# A nanobody against a Streptomyces acyl carrier protein

Target sequence: MQSVVDLIQLANLRLGTELTAHDAERELAEVPCWDSVHLLRLVGLLEAELGRPVPVAEVLEARTLDEIWTAASGAVSNASASRAASDTAVSGAASDTAVSAAVPA

Starting nanobody sequence: QVQLQESGGGLVQAGGSLRLSCAASGNISSNTVMGWYRQAPGKEREFVAGIAGELTVYADSVKGRFTISRDNAKNTVYLQMNSLKPEDTAVYYCAAIEVFSGLPYWGQGTQVTVSS

Structure prediction before any mutation:
Amino acid sequence: MQSVVDLIQLANLRLGTELTAHDAERELAEVPCWDSVHLLRLVGLLEAELGRPVPVAEVLEARTLDEIWTAASGAVSNASASRAASDTAVSGAASDTAVSAAVPA
Amino acid sequence: QVQLQESGGGLVQAGGSLRLSCAASGNISSNTVMGWYRQAPGKEREFVAGIAGELTVYADSVKGRFTISRDNAKNTVYLQMNSLKPEDTAVYYCAAIEVFSGLPYWGQGTQVTVSS
Repeated sequence: MQSVVDLIQLANLRLGTELTAHDAERELAEVPCWDSVHLLRLVGLLEAELGRPVPVAEVLEARTLDEIWTAASGAVSNASASRAASDTAVSGAASDTAVSAAVPA
Repeated sequence: QVQLQESGGGLVQAGGSLRLSCAASGNISSNTVMGWYRQAPGKEREFVAGIAGELTVYADSVKGRFTISRDNAKNTVYLQMNSLKPEDTAVYYCAAIEVFSGLPYWGQGTQVTVSS
């Protein structure tokens, strides 16, 4: 999973949405098929696809698919600035503040 | 307007259990995640657990120990907290989060204190 386009494809495939790449920056409040249940299902799908927890608090505050992708991918990908801050404070009781969704299907 | 009322906080020994309740009143939209946050002294408020429909999510630090649930007939959300640790000591806030648009609604908070 490399971009918000991959997230959109995952959502279309697994949630039955009809989104395009042009919807990445669209306000989700204006997208009629999206609600809180879709958002929590997407969290579970992202955790399964990425193989790690996602930062749920940031995802819940997101207004666009691009913001959801940035929250989910930011916990994994950019190591240079994040590594400098997090590595020097190493007391990793839990990994990230991410959660795993309990998705029944 | 949404109003949230927490209850069930208290003092408990480490390893113990506690159940928090949040009674919700007012119009809660279908786009609302009901959840629990907590704030320890000198720390920022942090997410604990959320529920929408039958789906639940948990912060990694509480996964496997805490369970969020909902009774729709009573319009009440619960947080069952097991295997409590001193680091779980905080004021716990019920939250109603309208996704994609709104600011969260908060309850008044209930103190949970876990002694070692």

The site on the acyl carrier protein included a hydrophobic helical surface, formed by V37, L39, L40, V56 and L60, and the neighbouring residues L28, A29, W34, D35 and S36. The starting binder approached it with all three complementarity-determining regions (CDRs) and part of its framework. Residues were numbered sequentially along each chain, without an antibody numbering scheme.

Binding was never measured; all structures and effects described here were computed. Each round mutated the best design so far, called the reference, and was judged against it.

## CDR3 and its surroundings

Round 1 tried F100I in CDR3; predicted binding to the target dropped. The binder's F100 had rested against target L28, A29, W34, D35 and L39. The isoleucine variant could not be placed reliably, so its contacts offered no explanation. The starting design remained the reference.

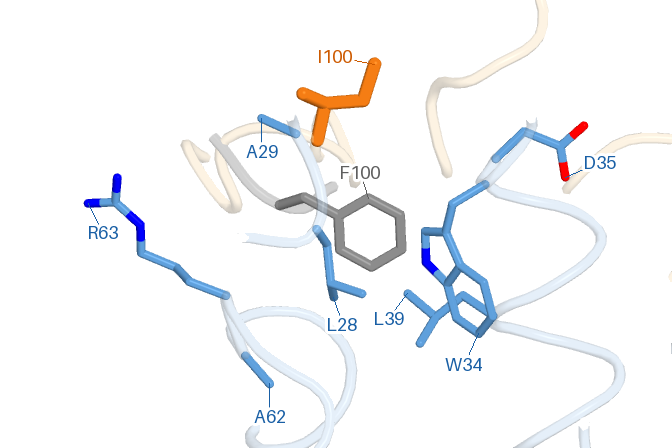
The F100I mutation near target L28, A29, W34, D35 and L39, with the old side chain in gray, the new one in orange and target residues in blue. In every panel, a dashed line is a polar contact in that particular model; only those that persist from model to model count as bonds in the text.

The round 2 variant, S101G with P104K in CDR3, was predicted to be better able to bind the target. Binder S101 had grazed target A29, whereas the glycine lay lightly against A62 and R63. P104 had no consistent partner, but the lysine formed a salt bridge with target E61 and touched the target's S100. In CDR1, T32 gained a backbone hydrogen bond to target S36 as N31 lost its bond to that residue. Charge pairing and a more flexible loop were both plausible benefits, but neither mutation was tested alone. Both were carried forward.

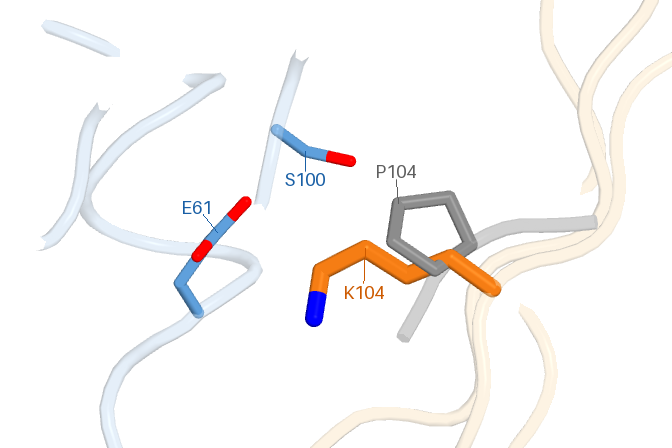
P104K beside target E61 and S100, with the old binder laid onto the new pose.

Round 3 repeated F100I on the new reference, and modelled engagement of the target waned sharply. Isoleucine kept the contacts with target L28, A29 and W34 but lost D35 and L39. The binder shifted, and its S30 replaced N31 against target D35. Isoleucine branches close to the backbone, and that shape may have fitted this part of the loop poorly. F100 was retained.

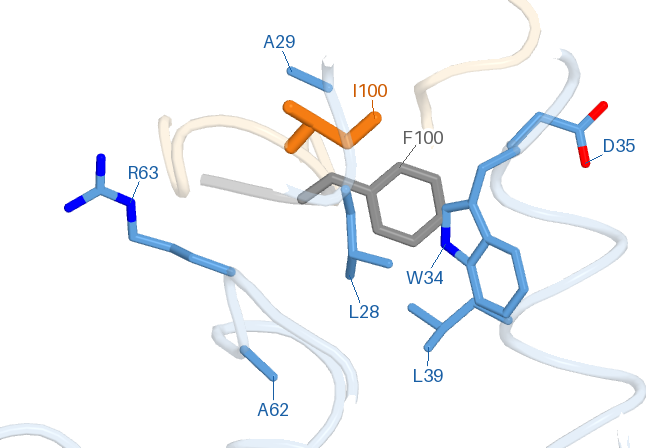
F100I in round 3, shown with target L28, A29, W34, D35 and L39.

## CDR1 at target D35 and S36

In round 4, the N31G variant, modelled with the target, was seemingly a weaker binder. The CDR1 asparagine had leaned on target D35, while glycine only skimmed D35 and S36. Removing the side chain may have cost some packing and also loosened a loop that hydrogen-bonded to the target through its backbone. The mutation was dropped.

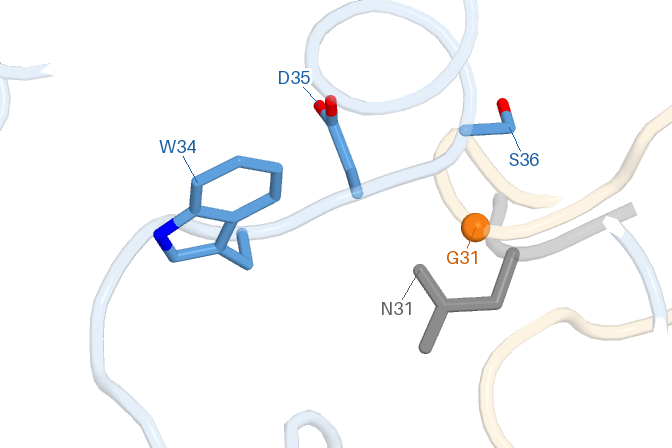
N31G next to target W34, D35 and S36.

Round 5 combined S30R in CDR1 with F100W in CDR3; predicted binding held steady. Arginine preserved the backbone hydrogen bonding of binder position 30 to target S36, added a backbone-to-backbone bond there, and formed a salt bridge with D35. Tryptophan touched the same target residues as phenylalanine. The pose moved, however, and binder N31 left target D35. The added interactions brought no net gain, although opposing effects of the two mutations could not be excluded. Neither was kept.

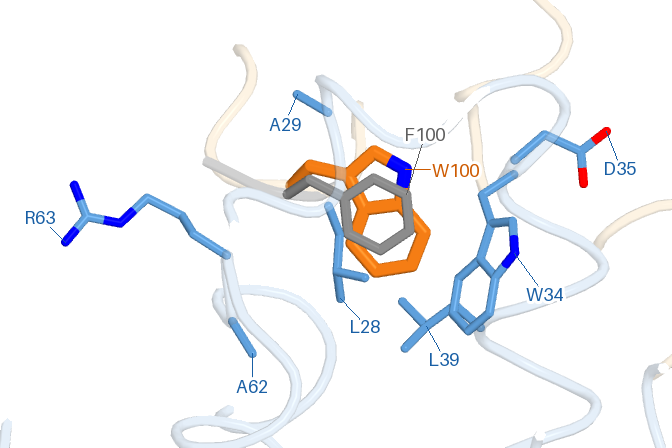
F100W among target L28, A29, W34, D35 and L39.

## CDR2, CDR3 and the helical surface

I51L, in round 6, was expected to leave the binder just as able to bind the target. Both side chains made only marginal contact with target L40, so rearranging the branches of this CDR2 residue probably changed little at the interface. The reference stood.

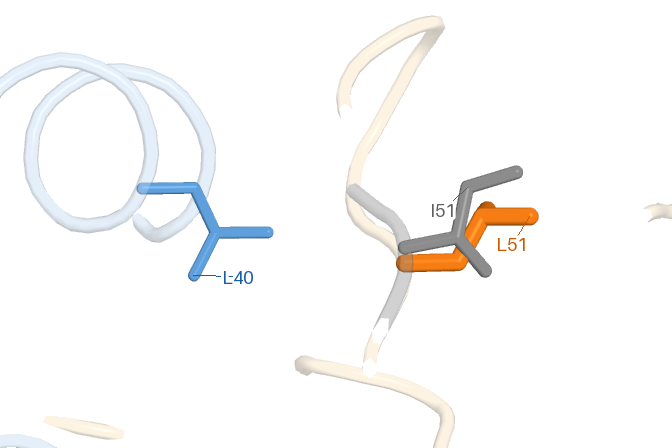
I51L near target L40.

Computed engagement of the target by the round 7 variant, V99A, waned. The CDR3 valine had sat against target S36 and L39, but alanine reached only S36. The binder moved, and its N31 regained a hydrogen bond to the backbone of target S36, which evidently did not compensate. Position 99 appeared to need enough nonpolar bulk to reach target L39, and valine was retained.

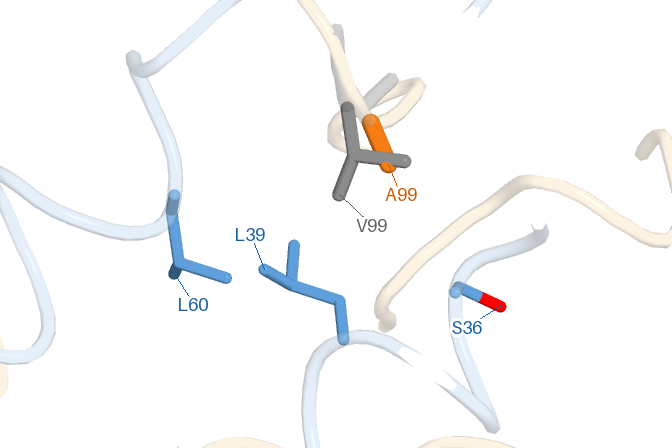
V99A with target S36, L39 and L60.

The I51V variant of round 8 was seemingly no different as a binder in the model. Valine, like isoleucine, only brushed target L40, although the pose shifted. Together with round 6, this suggested that binder position 51 tolerated small aliphatic changes because it lay at the margin of the site. I51 stayed.

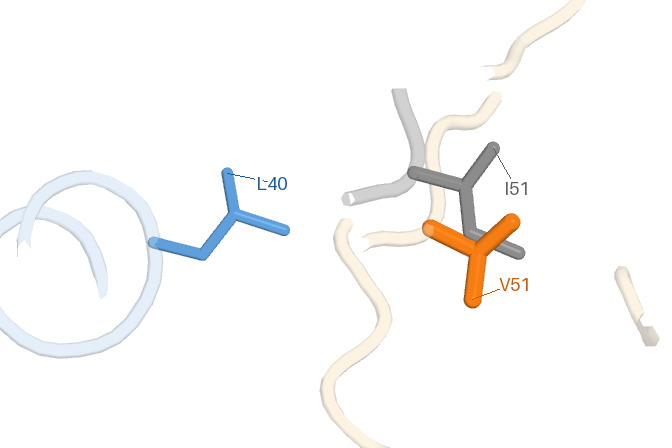
I51V near target L40.

Round 9 paired A52P with L55M in CDR2; predicted binding fell steeply. Binder A52 had nestled against target S36, V37 and L40, and L55 against V37, L40 and R41. No dependable complex emerged for the variant. Proline might have distorted the loop at a closely packed point, or the flexible methionine might have fitted less well, but the loss could not be assigned to either. Both were discarded.

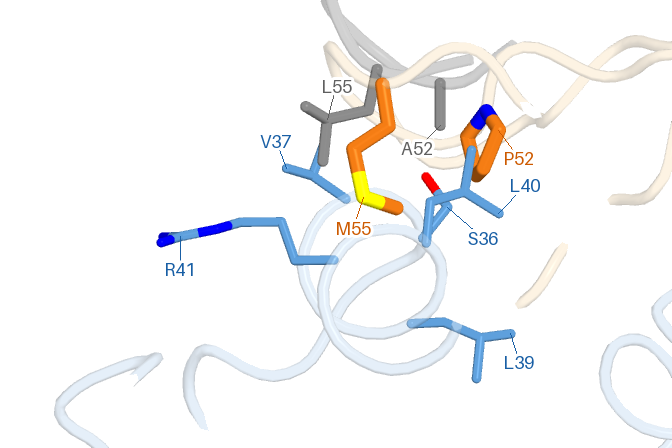
A52P and L55M beside target S36, V37, L39, L40 and R41, with the variant laid onto the earlier design's pose.

In round 10, I97V in CDR3 was predicted to leave the binder's ability to bind about the same. The pose changed, but valine remained at the edge of target L60, as isoleucine had been. With so little contact, removing a methyl group presumably cost little. The reference kept I97.

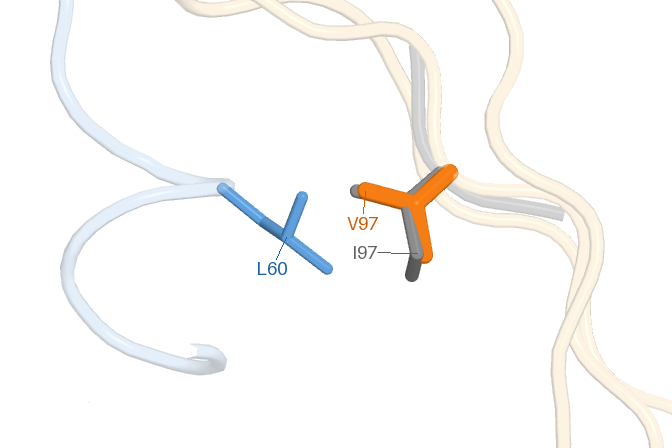
I97V beside target L60.

Round 11 introduced T32H in CDR1 and G53L in CDR2, and modelled engagement persisted essentially unchanged. Histidine kept the hydrogen bond to target S36, as expected for a bond made by the binder's backbone. Leucine settled on target V37, which glycine had scarcely reached. In the shifted pose, binder S30 replaced N31 against target D35, and binder V33 met target S36. The extra packing yielded no overall advantage, and neither mutation was adopted.

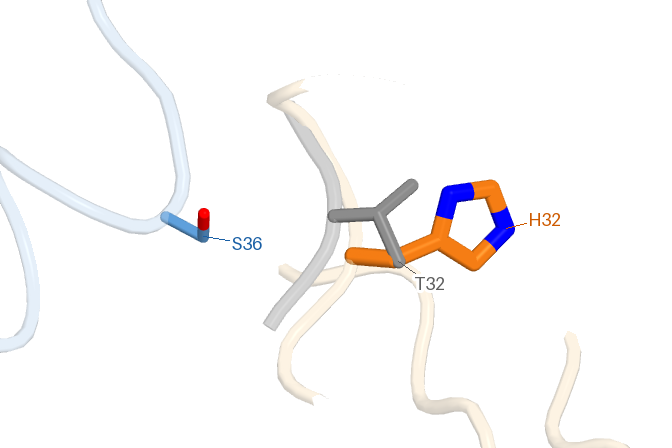
T32H next to target S36.

The L55Y variant of round 12, modelled in the complex, was seemingly a stronger binder. Tyrosine contacted the same target residues as leucine, V37, L40 and R41, in an altered pose, so the contacts alone did not explain the gain. A broad aromatic ring may have covered the aliphatic residues and the long arginine side chain more effectively. This variant became the reference.

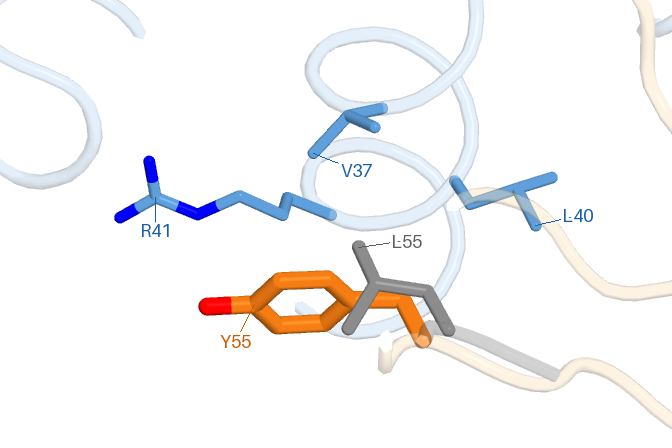
L55Y against target V37, L40 and R41.

## The loops around target L40 and L60–R63

Round 13 tried F100P in CDR3; predicted binding rose. Proline retained the contacts with target L28 and A29 but gave up W34, D35 and L39. Meanwhile, binder I97 and V99 closed onto target L60, and G101 formed a backbone-to-backbone hydrogen bond with target A62. Binder N31 and V33 lost contact with target D35 and L60, respectively.

Proline restricts the backbone and may have favored a loop shape that seated its neighbours better. Isoleucine had also given up contacts at this position, but without these gains, suggesting that loop geometry mattered more than side-chain reach. F100P was carried forward.

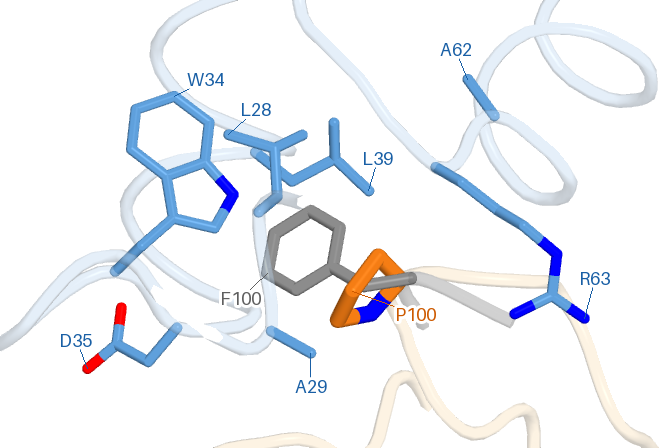
F100P with target L28, A29, W34, D35, L39, A62 and R63.

I97Y, in round 14, was expected to leave the binder much less able to bind the target. Where isoleucine had rested on target L60, tyrosine contacted both L60 and E61 and hydrogen-bonded to the L60 backbone. The binder moved, however. Its V33 gained contact with target S36, but S30 and T32 each lost a hydrogen bond to that residue, and binder V57 separated from target V56. The large ring probably won its local contacts by displacing the rest of the interface. I97 was retained.

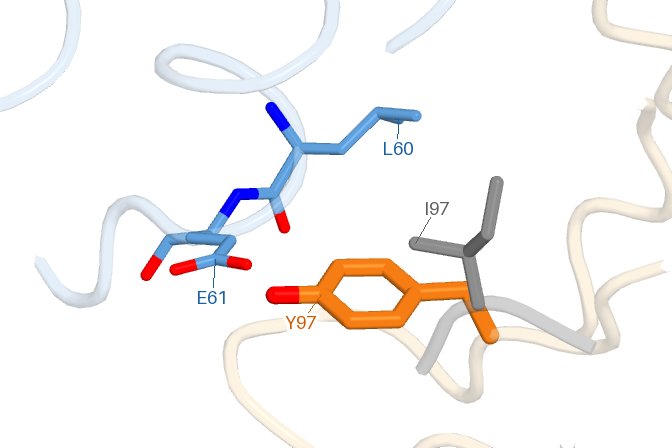
I97Y at target L60 and E61, with the old binder laid onto the new pose.

With Y55F in round 15, computed engagement of the target stayed about level. Phenylalanine lay against target V37, L40 and R41 just as tyrosine had. The hydroxyl therefore seemed dispensable, pointing to the ring as the useful feature at this CDR2 position. The reference kept Y55.

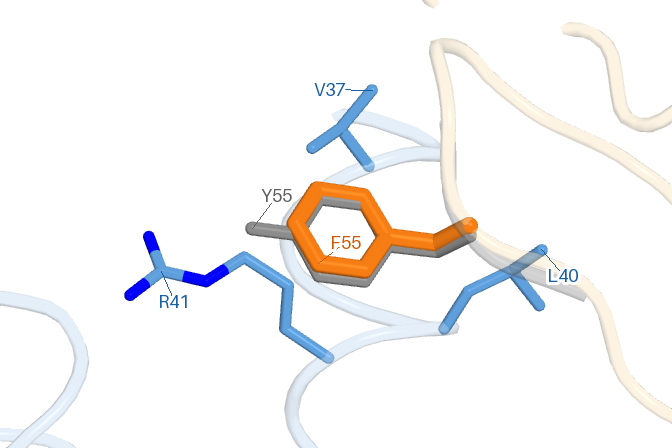
Y55F against target V37, L40 and R41.

In round 16, the modelled G101E variant was seemingly a weaker binder. The CDR3 glutamate touched target R63 but came close to the like-charged target E27. The pose shifted, and the glycine's backbone hydrogen bond with target A62 disappeared. Charge repulsion and the loss of glycine's conformational freedom were both plausible causes. The mutation was dropped.

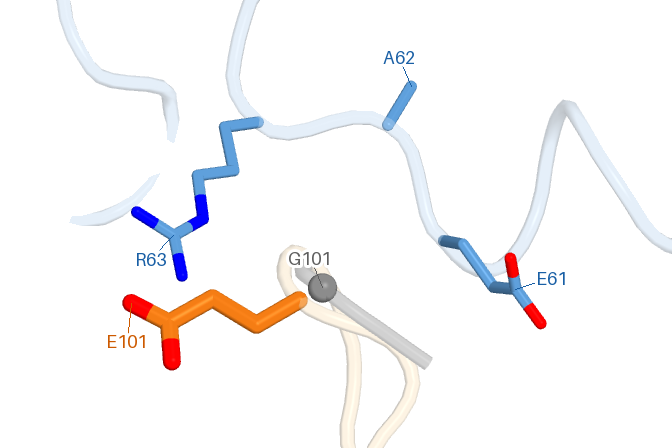
G101E near target E61, A62 and R63, with the old binder laid onto the new pose.

## The whole interface

The best design came from round 13 and carried L55Y, F100P, S101G and P104K. It was predicted to bind far better than the starting nanobody, and its interface was modelled with confidence.

Final nanobody sequence: QVQLQESGGGLVQAGGSLRLSCAASGNISSNTVMGWYRQAPGKEREFVAGIAGEYTVYADSVKGRFTISRDNAKNTVYLQMNSLKPEDTAVYYCAAIEVPGGLKYWGQGTQVTVSS

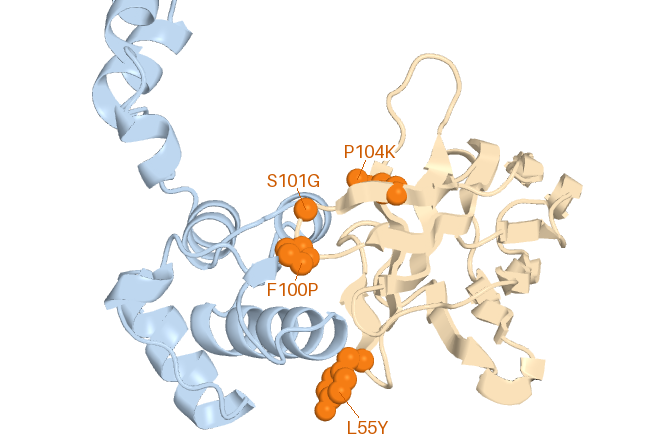
The whole final complex, with the target in pale blue, the binder in pale orange and side chains that differ from the start as orange spheres.

The predictions favored nonpolar coverage of the target's helical surface. On the binder, this meant an aromatic ring at position 55 over target V37, L40 and R41, valine at 99 reaching target L39 and L60, and a modest aliphatic residue at 97 beside target L60. Binder V33, F47, A52 and V57 completed that surface, although none was varied alone. Proline at 100 with glycine at 101 was the favored CDR3 arrangement.

Polar contacts framed this core. The backbones of binder S30 and T32 bonded to target S36, and those of binder G101 and G102 to target A62 and L60. Binder K104 and framework K63 paired with target E61 and E47, respectively.

The predictions disfavored glycine at binder position 31, tyrosine at 97, alanine at 99, isoleucine at 100, glutamate at 101, and the A52P and L55M pair. Overall, they favored side chains that fitted the hydrophobic surface while preserving the surrounding backbone hydrogen bonds over those that merely added local contacts.